# Antibody mutations at the surface of a WWE domain protein

The target was a WWE domain-containing protein from the rotifer Adineta ricciae, and the sequence used may be just one of its domains.

Target sequence: MTSCFALYKNTHSLKRKKEERNFFFSKTQWQTKTNAVPDWKPYDSSDNNKIEQAFKAGKNKADLANHAIHLKERMQVHKADFNKQRPVKREVKT

The site ran from a helix bearing F55 and A57, through the G58–K59–N60 loop, onto strands and loops that presented H70, K72, E73, R74, M75, V77, F82 and R90. The binder was an antibody Fv, numbered here sequentially along each chain.

Starting design: VH: EVQLQESGTELVKPGASVKISCKASGYTFTNHDMHWVKQRPEQGLEWIGYIYPGNGETKYNEKFKVKATLTADQSSSTAYMQLNSLTSEDSAVYFCKRTPDLFTGIEYWGQGTTLTVSS VL: DIELTQSPSSLSASLGGKVTITCKASQDIENELGWYQHKPGKGPRLLIHYASTLVPGIPSRFRGSGSGRDYSFSISNLEGGDIATYYCLQYYSLDTFGGGTKLEIK

The predicted pose of the binder on its target:
């Protein structure tokens, strides 16, 4: 009983630390430019996390399902048609 | 035409600081990373870091994180590198470089700034 | 940090000959590797990017190959203008130059 109770509390503390770390990272939103002027469309949370993780690691690109994000050029490129390019931007909200 | 013009040759004393400039023209300054590279005859080329002038974000080679500070002034389209606490090991040619065009690989380099640190 | 081991550190070859330089990465870099030519008094010049793609305007006697961790660069039909130091660069995660190869032509 004491061993199980201690494991439960320890697991709960680790989950809280992870959630707090994720909260600080969630203040960054990547967006891509649309055809509508001057619209920028935010990436969904899954793609946003992939892009931000690659950016923080200093990667040259982030791979999404149908697009590559060229982080040094700040450009989304469609994997099936390299002429389909859209600017991206990184916004930090405080 | 894309051009990068660096500041001129610098002769400085140990312990001083220096600020090297790189003035860009012929493209949208805020849309491309600006990189800095150190060149010494015996040690070859070393990447220092980059700045994205659009928002001031930087990344550094860990070796240079304390030595170098990268900044940019959007109004003058000029990137800067400050080098602190100079020693003879900082005597080198320093290049600014704009990221290549996507897929073509065409790059643009400054002419280099020769820094000599001597007593 | 990704390391690049470039070999050899120096080469001597004849006009019209061929040389090969290798670059080994400490991890898979997914062909995100470039080859530079550097001559004294000039800025470095990118010859090849994505391991094997020739930059526009570079002669086809310059060639790159490889994948994963292992990359090669060759110059055929050597000319006097090829006297330079050559570097690989990885740009997969941050940037790292190889140690360089000084090319002399006799």
């Amino acid at each position: 009983m004491t061993s199980c109770f201690a494991l439960y509390k320890n697991t709960h503390s680790l989950k809280r630390k992870k959630e707090e770390r994720n909260f600080f990272f969630s203040k960054t939103q990547w967006q891509t430019k649309t055809n509508a002027v001057p619209d920028w469309k935010p990436y969904d949370s899954s793609d946003n996390n992939k892009i931000e993780q690659a950016f923080k690691a200093g990667k040259n690109k982030a791979d999404l399902a149908n697009h590559a994000i060229h982080l040094k050029e700040r450009m989304q490129v469609h994997k099936a048609d390299f002429n389909k390019q859209r600017p991206v931007k990184r916004e930090v909200k405080t | 035409e894309v051009q990068l013009q660096e500041s001129g040759t610098e002769l400085v004393k140990p312990g001083a600081s220096v600020k090297i400039s790189c003035k860009a023209s012929g493209y949208t300054f805020t849309n491309h990373d600006m990189h800095w590279v150190k060149q010494r005859p015996e040690q070859g080329l070393e990447w220092i870091g980059y700045i994205y002038p659009g928002n001031g974000e930087t990344k550094y080679n860990e070796k240079f994180k304390v030595k170098a500070t990268l900044t940019a002034d959007q109004s003058s389209s000029t990137a800067y590198m400050q080098l602190n606490s100079l020693t003879s090991e900082d005597s080198a040619v320093y290049f600014c470089k704009r990221t290549p065009d996507l897929f073509t690989g065409i790059e643009y380099w400054g002419q280099g700034t020769t820094l000599t640190v001597s007593s | 940090d990704i390391e690049l081991t470039q070999s050899p550190s120096s080469l001597s070859a004849s006009l019209g000959g061929k040389v090969t330089i290798t670059c080994k990465a400490s991890q898979d870099i997914e062909n995100e590797l470039g080859w530079y030519q550097h001559k004294p008094g000039k800025g470095p010049r990118l010859l090849i990017h994505y391991a094997s793609t020739l930059v526009p305007g570079i002669p086809s006697r310059f060639r790159g190959s490889g994948s994963g961790r292992d990359y090669s660069f060759s110059i055929s039909n050597l000319e006097g203008g090829d006297i330079a130091t050559y570097y690989c660069l990885q740009y997969y995660s941050l940037d790292t130059f190889g140690g360089g190869t000084k090319l002399e032509i006799k």

All structures were computed, and every effect came from comparing predicted interfaces, with nothing measured. Each design added mutations to the parent, meaning the best design up to that point.

## CDR-H2 and CDR-L3

Design 1 combined heavy-chain Y52→K with light-chain D95→E. The tyrosine had rested against target R74, and the aspartate had formed a salt bridge with target K72. Predicted binding was much weaker, and the complex could not be placed reliably. A lysine beside R74 may have been repelled, or the longer acid may have fitted K72 poorly.

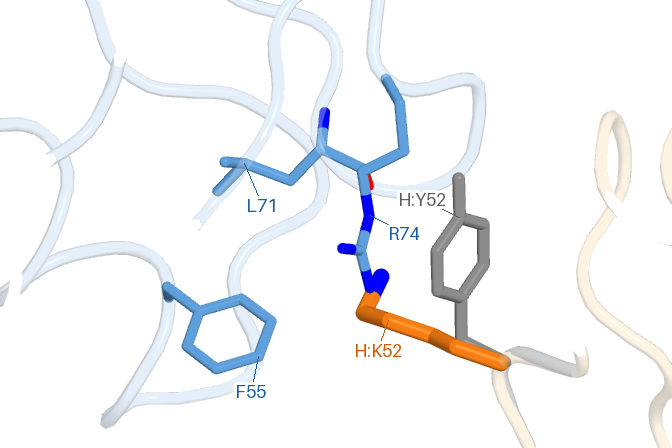
Heavy-chain Y52→K, laid onto the parent's pose, with the old side chain in gray, the new one in orange and target F55, L71 and R74 in blue. These views use one predicted model apiece and draw its polar contacts as dashes; the description keeps to bonds found in a majority of the models.

Design 2 carried heavy-chain T99→A and light-chain Y92→F. T99, in CDR-H3, had grazed target K72, while Y92 had lain against target K59 and shared a backbone hydrogen bond with target N60. The pair was predicted to be harmful. Those contacts all survived, and light-chain E32 even gained a salt bridge to target K61, so the contacts did not explain the decline.

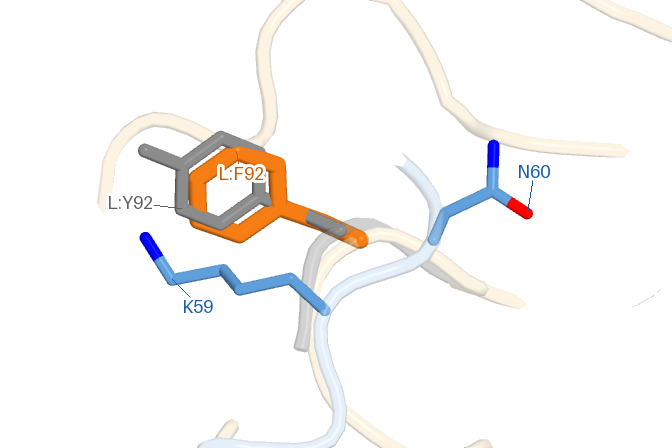
Light-chain Y92→F beside target K59 and N60.

In design 3, heavy-chain K59→V accompanied light-chain S93→G. Both original residues had hydrogen-bonded to the backbone of the target helix, the lysine at F55 and the serine at A57, and the lysine had also touched target G58. Predicted binding fell sharply, leaving no dependable pose. Neither new residue had a side chain able to make such a bond, and glycine may also have loosened CDR-L3.

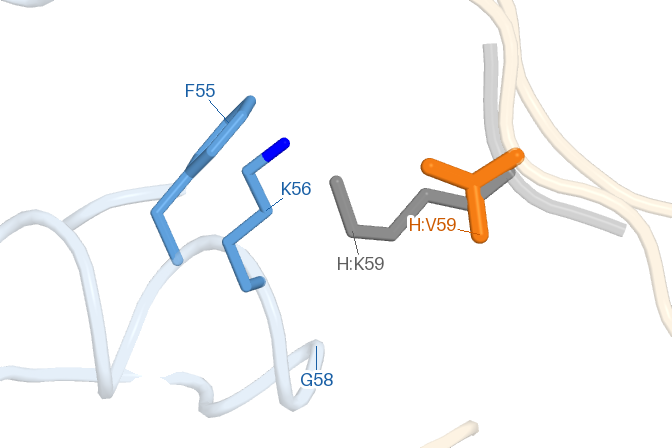
Heavy-chain K59→V, laid onto the parent's pose, near target F55, K56 and G58.

Design 4 introduced heavy-chain N55→P and light-chain Y92→N. N55 had only brushed target R90, and Y92 was the ring lying against target K59. These mutations were predicted to be helpful, and the design became the parent. N92 hydrogen-bonded to target K59 and kept the backbone bond to N60, while P55 made no lasting contact. An amide may have suited the lysine better than a ring, or proline may have stiffened CDR-H2.

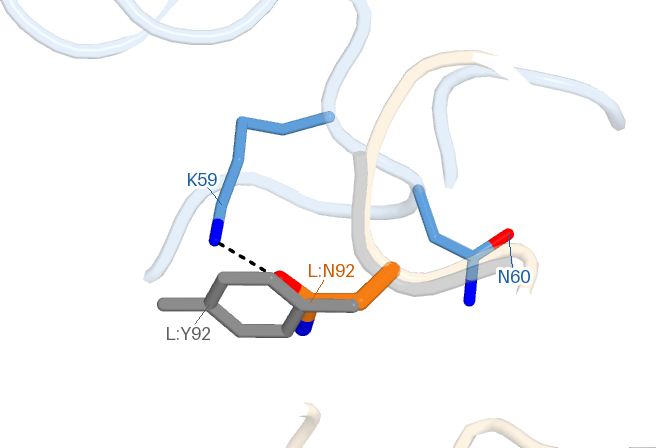
Light-chain Y92→N with target K59 and N60.

Design 5 paired heavy-chain E57→D with light-chain N92→T. E57 had formed salt bridges with target R74 and R90 and leaned on F55, and N92 had hydrogen-bonded to target K59 and N60. The result was much weaker predicted binding, with no trustworthy pose. Both replacements kept some of the original chemistry but were shorter, so either may have failed to reach its partner.

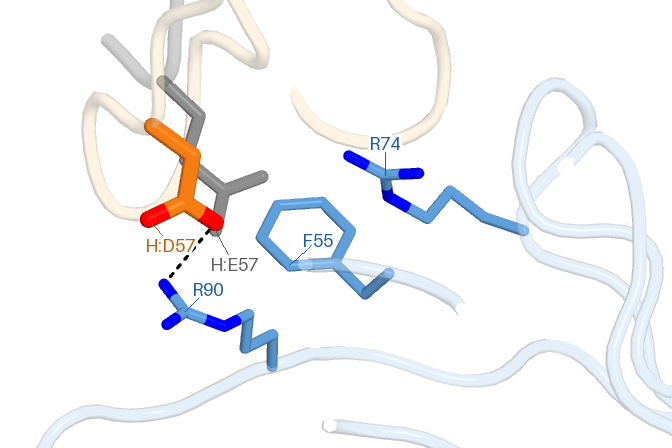
Heavy-chain E57→D among target F55, R74 and R90.

## Around target N60 and K72

Design 6 made heavy-chain D33→Q and light-chain Y91→D. In the parent, D33 of CDR-H1 had a salt bridge to target R74, and Y91 sat against target N60. Predicted binding was weaker. Q33 now rested on target K72 and D91 formed a salt bridge with it, but light-chain E32 lost its hydrogen bond to N60. The new ion pair apparently did not make up for what was lost at R74 and N60.

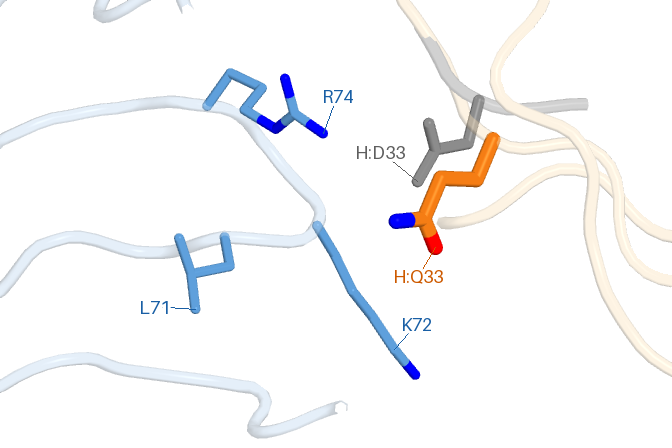
Heavy-chain D33→Q near target L71, K72 and R74.

In design 7, light-chain Y91→D again replaced the ring on target N60, this time with heavy-chain P100→G, at a CDR-H3 proline that had grazed target E73. The combination was predicted to be very harmful. G100 still grazed E73, D91 only skimmed target N60 and K72, and heavy-chain F103 came away from target H70. Trading a rigid proline for flexible glycine may have unsettled CDR-H3.

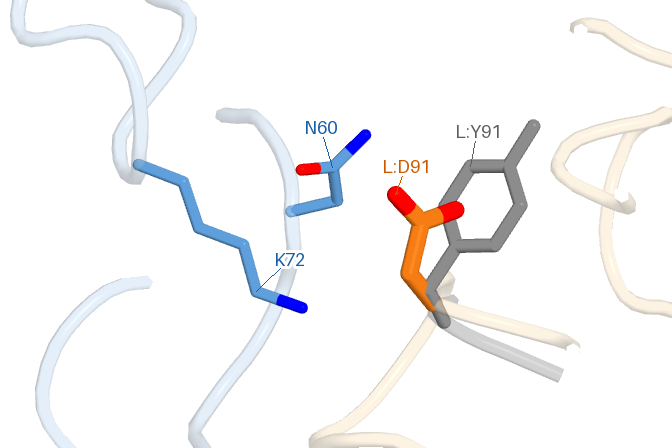
Light-chain Y91→D with target N60 and K72.

Design 8 brought together light-chain E32→D and Y91→L. Both parent residues had pressed against target N60, and E32, in CDR-L1, had also hydrogen-bonded to it. The prediction was for weaker binding. D32 kept the hydrogen bond but not the close packing, and L91 hardly reached target N60 or K72. Light-chain E30 no longer lay near the like charge of target D63, yet that relief seemed too small to offset the poorer cover of N60.

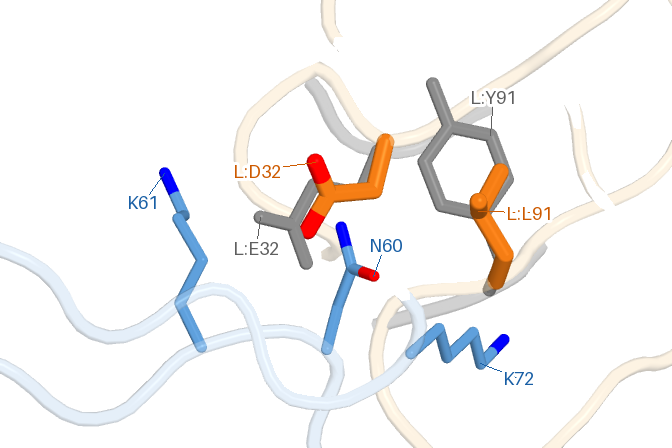
Light-chain E32→D and Y91→L around target N60, K61 and K72.

## The target's arginines and the surface around H70

Design 9 changed two CDR-H2 residues, with heavy-chain E57→D and K59→R. The glutamate had bridged target R74 and R90, and the lysine had contacted the backbone of target F55 and touched G58. Predicted binding dropped steeply. D57 kept F55 and the salt bridge to R90 but lost R74. The new arginine hydrogen-bonded to the backbone of target F55 and K56 and lay on K56 instead of G58, while heavy-chain F103 left target H70. Aspartate was probably too short to serve both target arginines, although the bulkier residue at 59 may also have shifted the fit.

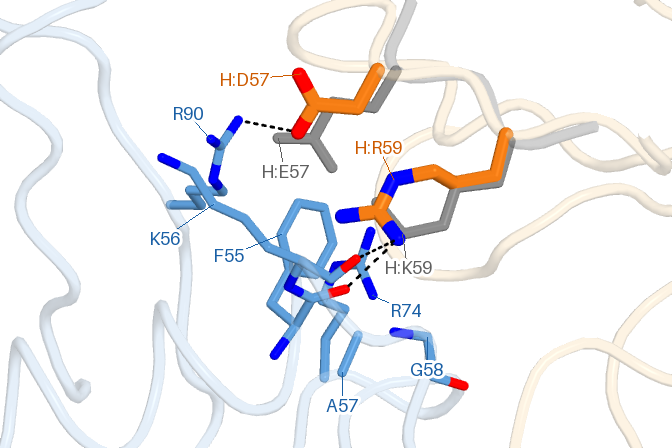
Heavy-chain K59→R and E57→D facing target F55, K56, G58, R74 and R90.

Design 10 joined heavy-chain E57→D, at the acid between target R74 and R90, to light-chain E32→Y, at the acid hydrogen-bonded to target N60. This was predicted to be strongly harmful, and no credible pose emerged. Aspartate at 57 had now fared badly with three different partners, which suggested a need for glutamate's length, though the bulky tyrosine could have contributed.

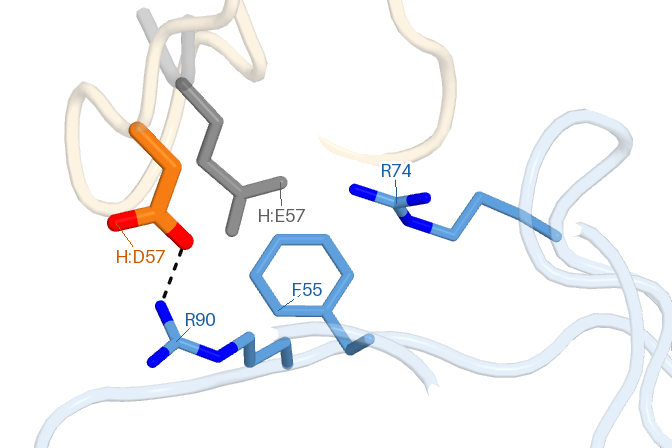
Heavy-chain E57→D with target F55, R74 and R90.

Design 11 consisted of heavy-chain Y52→H and L102→F. Y52 had lain along target R74, and L102, in CDR-H3, had nestled against target H70, E73 and M75. Far weaker binding was predicted. H52 still met R74, but F102 exchanged M75 for target V77, and its neighbour F103 lost H70. The larger ring at 102 may have crowded F103 out of position.

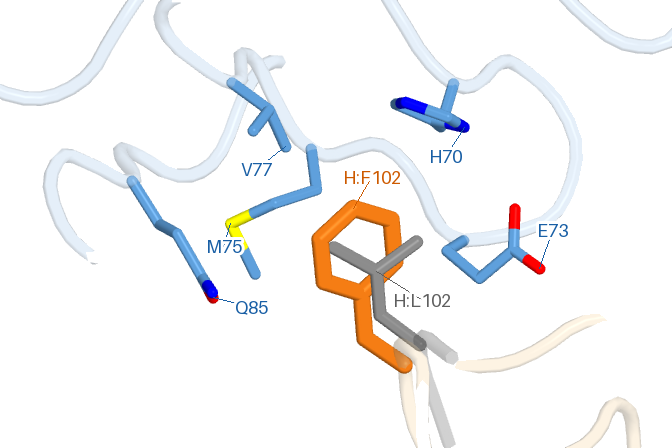
Heavy-chain L102→F against target H70, E73, M75, V77 and Q85.

In design 12, heavy-chain E57→G and P100→E replaced the partner of target R74 and R90 and the proline at the edge of target E73. Predicted binding suffered greatly, and the binder's placement was uncertain. Glycine could form neither salt bridge, and the new glutamate may have been repelled by E73.

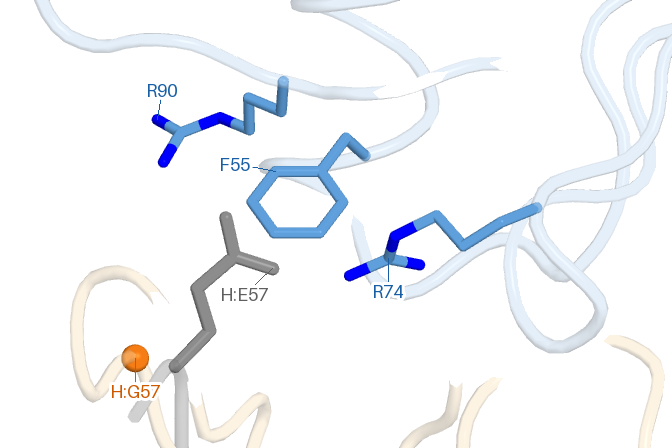
Heavy-chain E57→G near target F55, R74 and R90.

Design 13 tested heavy-chain F103→Y with light-chain Y91→G. F103 had covered target H70, V77 and F82, and Y91 had supported target N60. The two were predicted to be very harmful together, and gave no reliable complex. The added hydroxyl may have been unwelcome on a largely nonpolar patch, while glycine removed the entire side chain that had met N60.

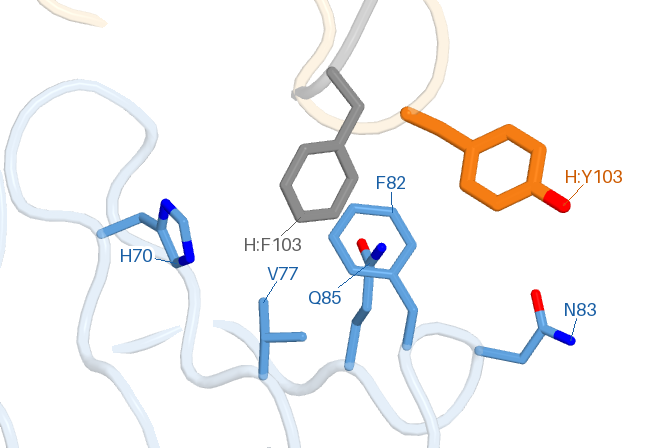
Heavy-chain F103→Y beside target H70, V77, F82, N83 and Q85.

## The helix end and the tip of CDR-H3

Design 14 carried heavy-chain K59→I and light-chain S93→T, at the two residues that had hydrogen-bonded to the backbone of target F55 and A57. Predicted binding was stronger, and this design took over as parent. I59 touched target F55 and G58 only lightly, and T93 packed against target K59. The two hydrogen bonds were evidently dispensable, so their loss alone was an unlikely explanation for design 3. Threonine's added packing may have helped, as may removing a positive charge near a lysine-rich surface.

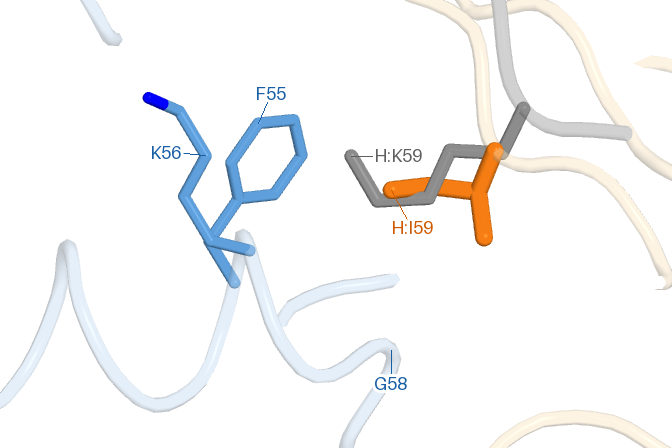
Heavy-chain K59→I near target F55, K56 and G58.

Design 15 restored two starting residues through heavy-chain P55→N and I59→K. The proline had made no persistent contact, and the isoleucine had skimmed target F55 and G58. The reversal was predicted to be harmful. N55 brushed target R90 again, and the lysine regained its contacts with F55 and G58. Heavy-chain T99 gained packing on target K72 and light-chain E30 a salt bridge to target K59, but heavy-chain D33 lost its packing on K72 and light-chain T93 its packing on K59. At least one of P55 and I59 therefore seemed useful, despite touching so little.

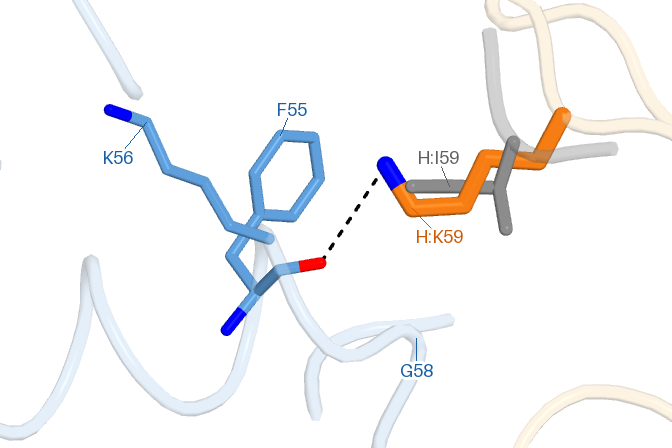
Heavy-chain I59→K near target F55, K56 and G58.

Design 16 combined heavy-chain P55→N, at the proline with no regular target partner, with heavy-chain L102→I. In this parent the leucine had reached target Q85 as well as H70, E73 and M75. Predicted binding was much weaker. I102 lost Q85 and heavy-chain F103 slipped off H70, while N55 grazed target R90 and heavy-chain T99 settled on target K72. Isoleucine branches closer to the backbone and may have fitted less well, though losing the proline could also have counted.

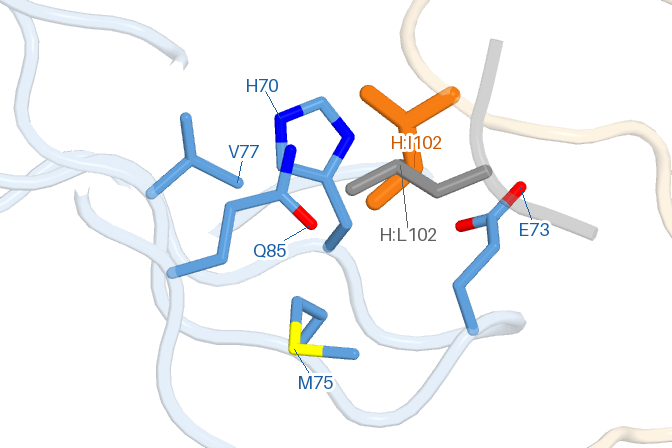
Heavy-chain L102→I against target H70, E73, M75, V77 and Q85.

Design 17 coupled the same heavy-chain P55→N with light-chain L94→F. P55 had stayed clear of the target, whereas L94 had packed on target G58 and shared a backbone hydrogen bond with it. Binding was predicted to weaken. F94 kept both contacts and added target A57, light-chain T93 gained a hydrogen bond to target K59, and N55 grazed target R90. These gains did not account for the outcome. All three reversals of P55 had fared worse, hinting that proline helped shape the loop, but it was never changed alone.

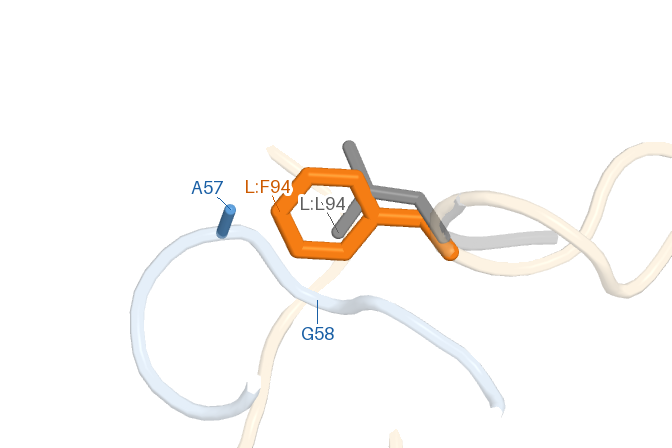
Light-chain L94→F beside target A57 and G58.

## The whole interface

Design 14 was the best overall, carrying heavy-chain N55→P and K59→I and light-chain Y92→N and S93→T. Its predicted binding was much stronger than that of the start, and its interface was modelled with moderate confidence.

Final design: VH: EVQLQESGTELVKPGASVKISCKASGYTFTNHDMHWVKQRPEQGLEWIGYIYPGPGETIYNEKFKVKATLTADQSSSTAYMQLNSLTSEDSAVYFCKRTPDLFTGIEYWGQGTTLTVSS VL: DIELTQSPSSLSASLGGKVTITCKASQDIENELGWYQHKPGKGPRLLIHYASTLVPGIPSRFRGSGSGRDYSFSISNLEGGDIATYYCLQYNTLDTFGGGTKLEIK

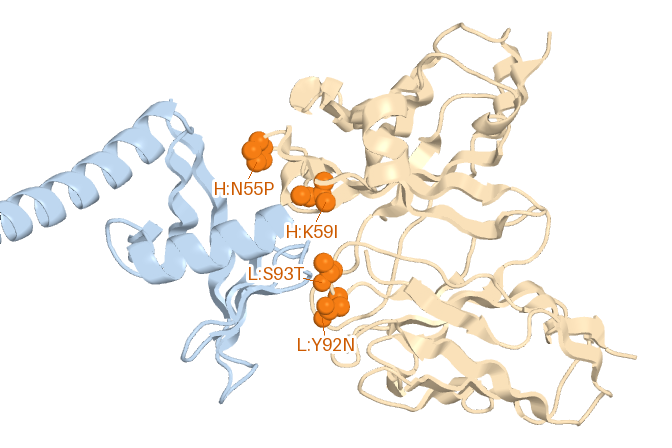
The final complex, with the target in pale blue, the binder in pale orange and side chains that differ from the start as orange spheres.

Because mutations always came in pairs, the preferences at single positions remained inferences. At target R74 and R90, the predictions favored an acid long enough to reach both, heavy-chain E57, with the ring of heavy-chain Y52 against R74. On the surface around target H70, M75 and F82, they favored the nonpolar heavy-chain L102 and F103. Every design in which F103 was seen to leave H70 had much weaker predicted binding.

At target N60, the predictions favored cover from light-chain E32 and Y91, and at target K72 they favored keeping the acidic light-chain D95. Along the target's G58–N60 loop, light-chain N92 and L94 supplied backbone hydrogen bonds, while the small polar side chains of N92 and T93 met target K59. Heavy-chain P55 and I59 were favored with little direct contact.

The predictions argued against shortening the acid at heavy-chain 57, reshaping the side chains at heavy-chain 102 and 103, shrinking light-chain Y91, or putting glycine into these loops. They also gave no reason to trust an extra salt bridge or hydrogen bond on its own, since several designs gained one and were still predicted to bind more weakly.